Researcher: The target is the HPt (histidine-containing phosphotransfer) domain-containing protein from Thiothrix eikelboomii: MITNIEPMDGVNLEQGLRNTGDSVKVYTRLLANFFISCPDYHQQLQAAIQENKPEQIRRVIHKLYGVSELLGVELIARDCSFLLSNPQTQAENQLLMESKLSNLLLHLDRIYMQNQDKIQIWNKR

The starting design is a 67-residue minibinder: DDPDVIRILKPALRRYIRYLGVDDLDDFDITDLRSLVVAARRLEAASGADSDDVRDAYEVLDRLERD

Predicted complex (target, then binder):
């Protein structure tokens, strides 16, 4: 009985709450802010991919990983963890990494669209 | 109530909390701020962010909440 929060696909609420000091108020505020930021992450990633800037891609993914891991957003954290563990230094990995990047972009959209009601409730601004 | 404690902690946390997307601490009490410091410290471990501002905030909180 750690939380009164509704379950969400791709989010481990117990872990996220534990990682953020067991405060429902703080956790839901941070999680809502992450959901609001997902379109911005999507746009930053897409721009960096289109401009062929692998350093910028890695910086965005590293930030995404840190925040998603903190909040227990496992859908995004797993995508980021894979991308960070497989640097784009081998040609064979490039097609796989491009596929994983495309999946991450789709997952950012899905997390945002599926949780719009929670954004309204938890971000009381 | 400790509005002076909150006033001291906000400058120490403000630079770091931008990373977490929280731009207003006015509705957070001292318990909320400690939870935010815990979150910031864990984010530092996961992402490699600079810890100086987080450490300062933690030291202030530890002194104030020692009991």
């Amino acid at each position: 009985m750690i939380t009164n929060i509704e379950p969400m696909d791709g989010v481990n609420l117990e872990q996220g709450l534990r990682n953020t000091g067991d405060s429902v108020k703080v956790y839901t505020r941070l999680l809502a802010n992450f959901f609001i930021s997902c379109p911005d992450y999507h746009q930053q990633l897409q721009a960096a991919i289109q401009e062929n800037k692998p350093e910028q891609i890695r910086r965005v993914i590293h930030k995404l990983y840190g925040v998603s891991e903190l909040l227990g957003v496992e859908l995004i954290a797993r995508d980021c963890s894979f991308l960070l563990s497989n640097p784009q230094t081998q040609a064979e990995n490039q097609l796989l990494m491009e596929s994983k990047l495309s999946n991450l972009l789709l997952h950012l959209d899905r997390i945002y669209m599926q949780n719009q009601d929670k954004i309204q409730i938890w971000n009381k601004r | 109530d400790d509005p002076d404690v909150i006033r001291i902690l906000k400058p120490a946390l403000r630079r770091y909390i931008r990373y977490l997307g929280v731009d207003d601490l006015d509705d957070f009490d001292i318990t909320d701020l400690r939870s935010l410091v815990v979150a910031a410290r864990r984010l530092e471990a996961a992402s490699g962010a600079d810890s100086d501002d987080v450490r300062d905030a933690y030291e202030v909180l530890d002194r104030l909440e020692r009991d």

Where does it sit?

Modeller: On a mostly helical surface, with nonpolar target residues V26, L30, V67 and L70 and charged K25 and R29. The binder meets it through its second helix, part of its first, and the loop between them. All structures and binding effects here are computed rather than measured, and may be mistaken.

Researcher: What does the mutation L43F do in the binder's second helix?

Modeller: The leucine rests against target G66 and V67. Replacing it is predicted to be neutral. Phenylalanine touches the same residues, so its extra bulk seems to add nothing. The starting design remains the running best.

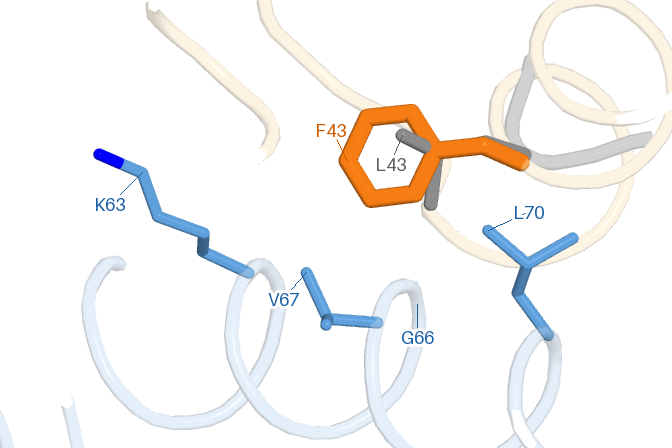
L43F beside target K63, G66, V67 and L70, with the old side chain gray, the new one orange and target residues blue. Dashes in these pictures mark polar contacts in a single prediction; only those that persist from model to model count as bonds in the text.

Researcher: And I17F, in the first helix?

Modeller: The isoleucine has no steady contact with the target. This design ranks far better and becomes the running best. F17 reaches target L30, probably covering nonpolar surface that isoleucine cannot. Neighbouring contacts shift: binder L20 trades target L30 for V67, binder L43 gains target L70, and target N33 meets binder V22 while losing its hydrogen bond to the binder's G21 backbone.

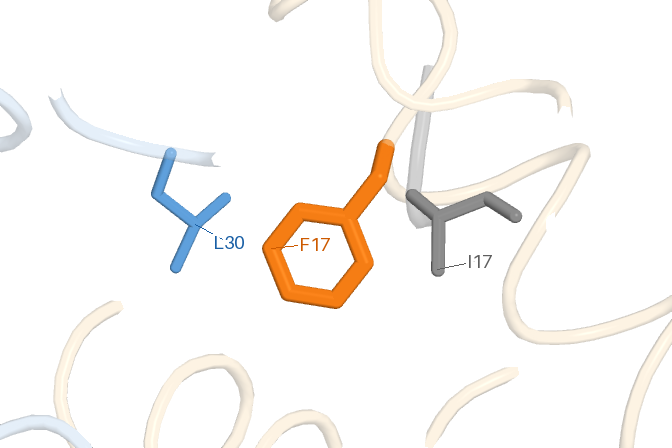
I17F with target L30.

Researcher: With F17 carried forward, what about S35N in the second helix?

Modeller: The serine lies against target V26. Computed binding goes down sharply. Asparagine keeps V26 and adds target S23, but binder A39 loses target T20. The larger side chain may nudge the helix away.

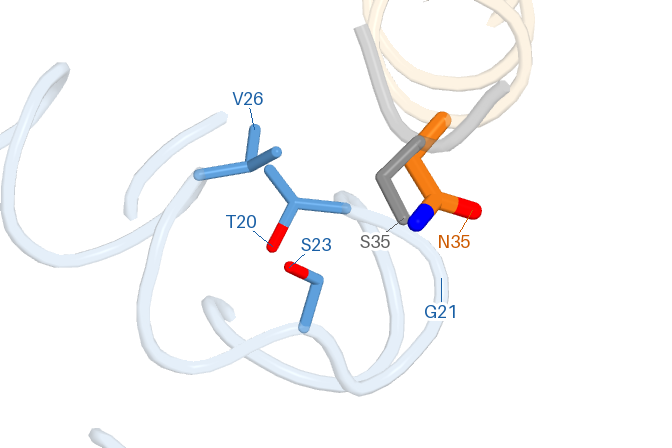
S35N with target T20, G21, S23 and V26.

Researcher: How does L43F fare alongside F17?

Modeller: Here the leucine touches target G66 and L70. The design ranks worse than the running best. The ring keeps both and adds target V67, so the contacts alone do not explain the decline.

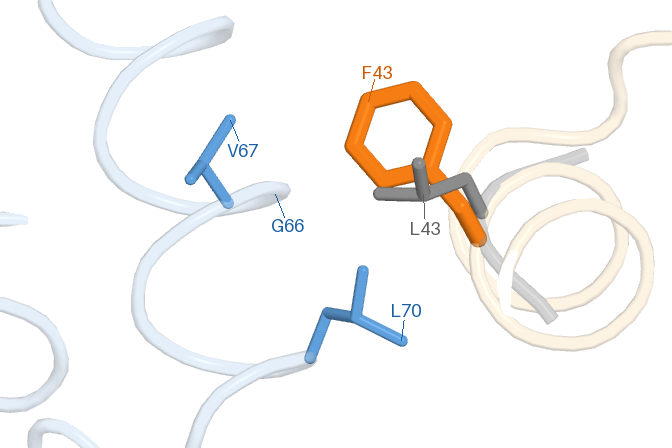
L43F with target G66, V67 and L70.

Researcher: What happens with L36H?

Modeller: This second-helix leucine nestles against target V26 and L30. The mutation is predicted to be strongly deleterious. The binder can no longer be placed reliably, so its new contacts are unknown. A polar imidazole is probably a poor partner for those hydrocarbon side chains.

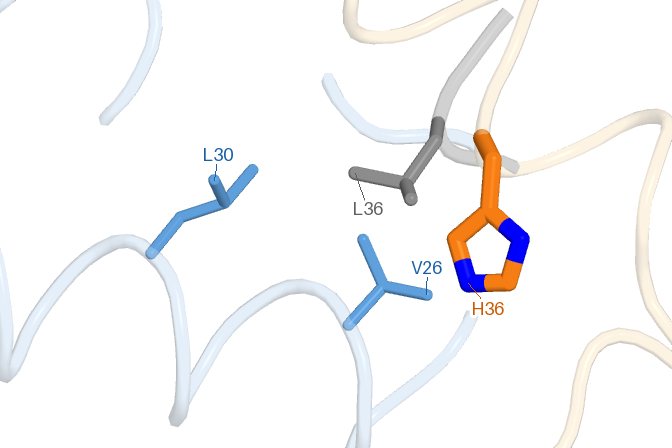
L36H with target V26 and L30.

Researcher: And L43E?

Modeller: It replaces the leucine lying on target G66 and L70. The design underperforms in silico. Glutamate keeps only G66, and its charge likely suits the greasy surface of L70 poorly.

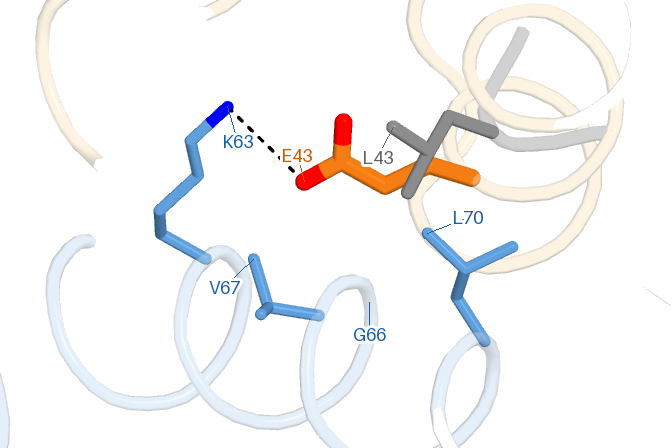
L43E with target K63, G66, V67 and L70.

Researcher: What does V38A do?

Modeller: The valine, also in the second helix, covers G21 in a target loop. With alanine, the design is expected to be a weaker binder. No steady contact remains there, presumably because a methyl group cannot reach the glycine.

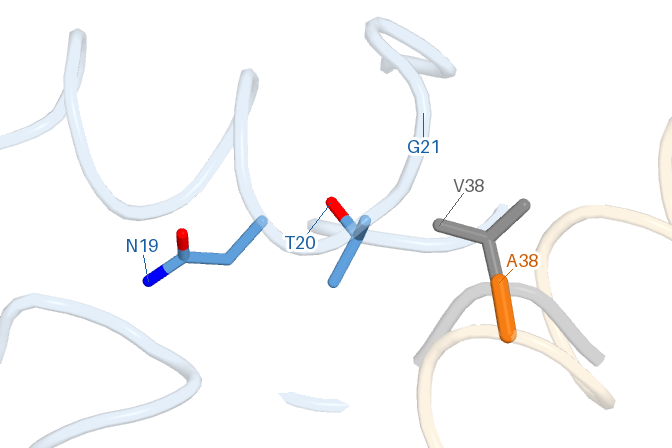
V38A with target N19, T20 and G21.

Researcher: What about P3E, near the start of the first helix?

Modeller: The proline makes no lasting contact with the target. The design ranks worse. Glutamate makes none either, so the interface offers no explanation.

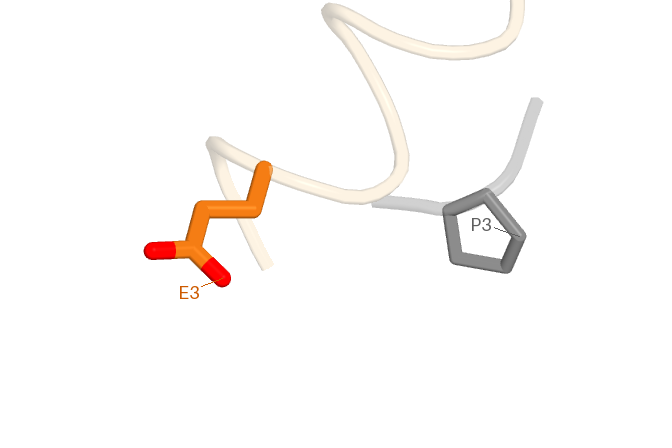
P3E, with the old binder laid onto the new pose and no target residue near enough to draw.

Researcher: How about A39L, in the second helix?

Modeller: The alanine sits against target T20 and L70. Computed binding drops steeply. Leucine keeps only T20, and binder F17, V22 and S35 lose target L30, N33 and V26 respectively. Binder L20 regains target L30, and hydrogen bonds form to target N33 and the R18 backbone, apparently without compensating. Leucine's branched shape may force a poorer seating.

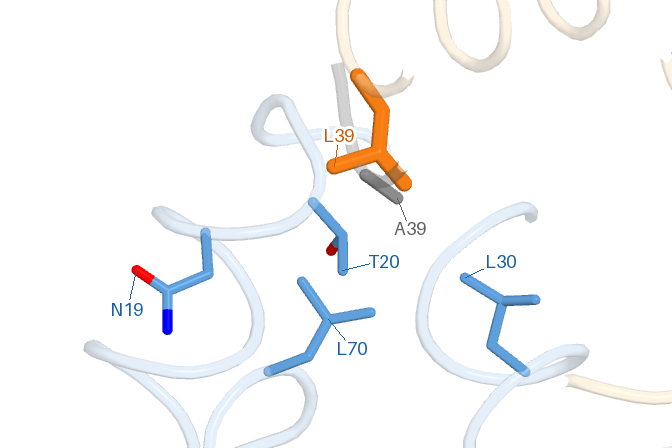
A39L with target N19, T20, L30 and L70.

Researcher: And S35H?

Modeller: Again the serine touches target V26. The mutation is predicted to be deleterious, though less so than asparagine. Histidine adds target G21 and S23, but binder D32 loses target V26, and binder R42 moves its hydrogen bond on target N19 to the backbone. Binder A39 once more loses target T20, suggesting that both larger residues disturb the helix's fit.

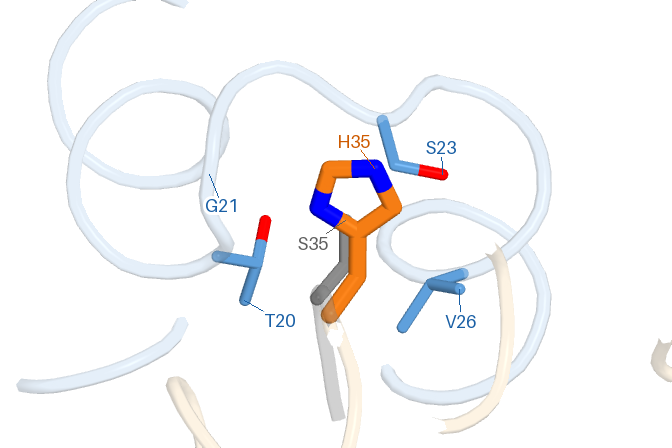
S35H with target T20, G21, S23 and V26.

Researcher: What comes of V38N?

Modeller: The valine leans on target G21. This design underperforms the running best in silico. Asparagine finds no steady partner, and binder A39 loses target T20. Together with the alanine result, this suggests the spot favors nonpolar bulk that reaches the glycine.

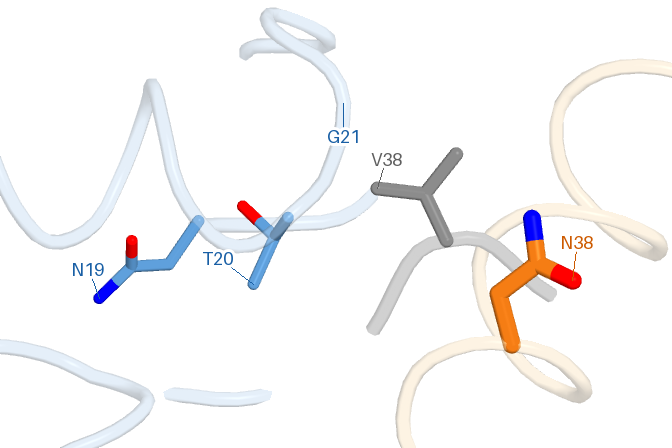
V38N with target N19, T20 and G21.

Researcher: What about D32L, early in the second helix?

Modeller: The aspartate touches target K25 and V26, forming a salt bridge with the lysine. The design is expected to be a much weaker binder. Its placement becomes too uncertain to read contacts from. Leucine cannot pair with a positive charge, so losing the salt bridge is a plausible cause.

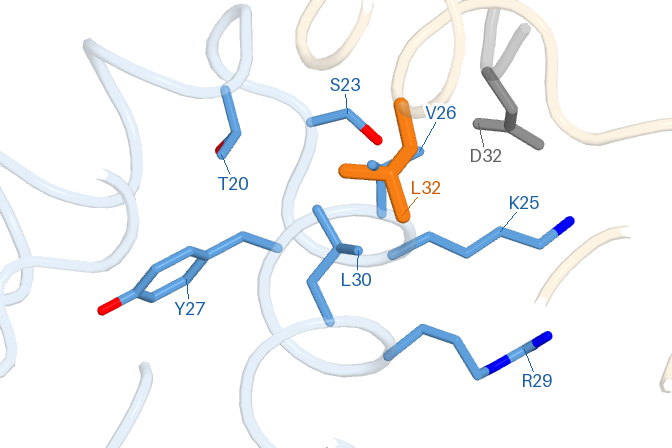
D32L, with the variant laid onto the earlier design's pose, near target T20, S23, K25, V26, Y27, R29 and L30.

Researcher: And A39F?

Modeller: It replaces the alanine against target T20 and L70. The design ranks about the same, and the running best stands. The ring keeps both and adds target L30 and L71, while binder S35 and R42 gain hydrogen bonds to the target backbone at T20 and R18. Size alone therefore cannot explain the leucine result. A flat ring may fit where a branched chain does not.

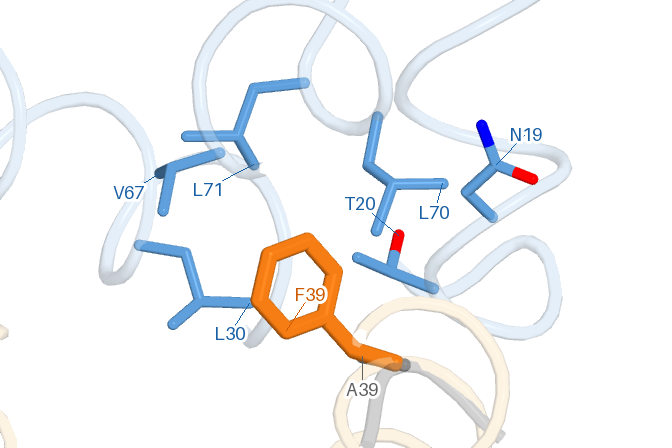
A39F with target N19, T20, L30, V67, L70 and L71.

Researcher: What does Y19F do in the binder's first helix?

Modeller: The tyrosine contacts target K63 and V67. The design outperforms the running best in silico and takes its place. F19 keeps V67 and lets go of K63, while binder L20 gains target N33 and F34. Removing the hydroxyl may let this end of the helix settle more closely on nonpolar surface.

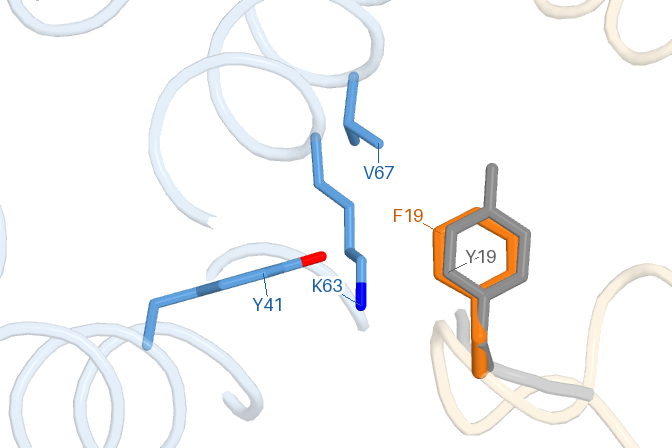
Y19F with target Y41, K63 and V67.

Researcher: With F17 and F19 both present, what about L43F?

Modeller: The leucine now touches target G66, V67 and L70. Computed binding goes down. Phenylalanine meets the same residues, but binder S35 loses its contact and hydrogen bond with target G21. The ring brings no predicted gain in any background tried, perhaps because leucine already fills the space.

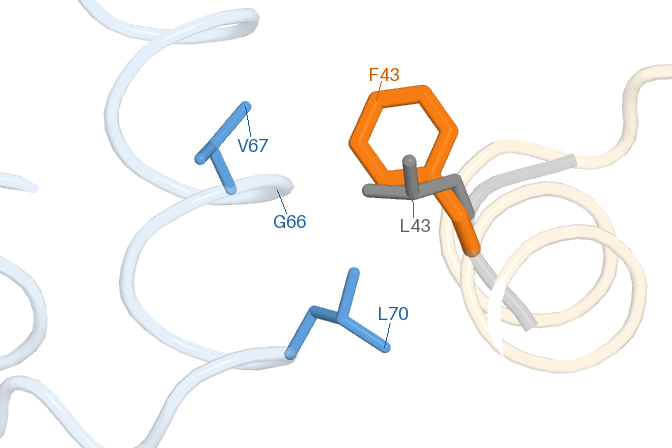
L43F with target G66, V67 and L70.

Researcher: And A46I, further along the second helix?

Modeller: The alanine has no consistent target contact. The mutation is predicted to be beneficial, giving a new running best. Isoleucine reaches target Y65, E69 and L70, probably extending the nonpolar contact along the helix. That seems to outweigh binder S35 losing target G21 and binder D24 losing its backbone hydrogen bond to target R29.

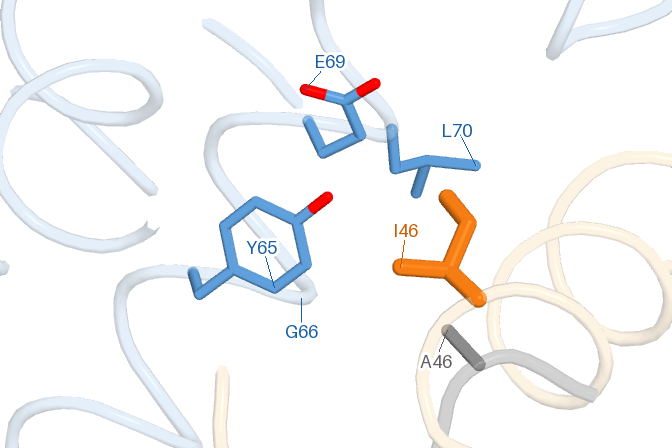
A46I with target Y65, G66, E69 and L70.

Researcher: Which design is best overall?

Modeller: The one carrying I17F, Y19F and A46I. It ranks far better than the start, and its interface is predicted with confidence: DDPDVIRILKPALRRYFRFLGVDDLDDFDITDLRSLVVAARRLEAISGADSDDVRDAYEVLDRLERD

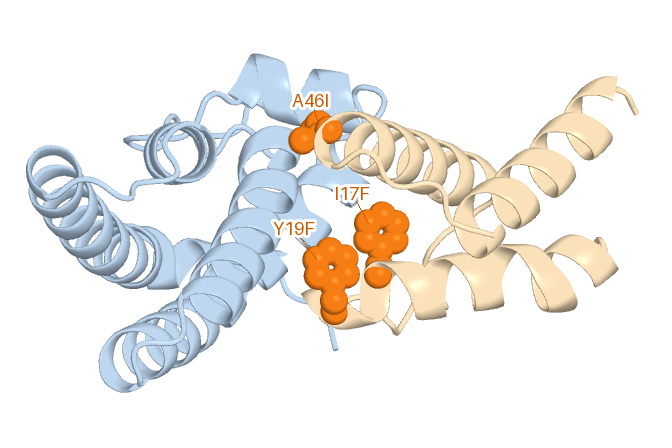
The whole final complex, with the target pale blue, the binder pale orange and side chains that differ from the start as orange spheres.

Researcher: So what does this target want from a binder?

Modeller: The predictions favor nonpolar cover over target V26, L30, V67 and L70. In the binder's first helix, that means phenylalanine at 17 against target L30 and at 19 against V67, with binder L20 spanning both. In the second, it means leucine at 36 and 43, valine at 38 over target G21, and isoleucine at 46 reaching target Y65, E69 and L70. Binder position 35 does best as a small serine, and 39 accepts alanine or phenylalanine.

They also favor keeping binder D32 paired with target K25. Binder D27 forms a salt bridge with target R29, F28 lies against target K25, V26 and R29, and R42 hydrogen-bonds to target N19, though none of these binder residues is tested by mutation.

The predictions argue against polar or charged replacements at binder positions 36, 38 and 43, larger polar residues at 35, alanine at 38, leucine at 32 or 39, phenylalanine at 43 and glutamate at 3. Added contacts alone do not ensure better computed binding, particularly when neighbouring residues lose theirs.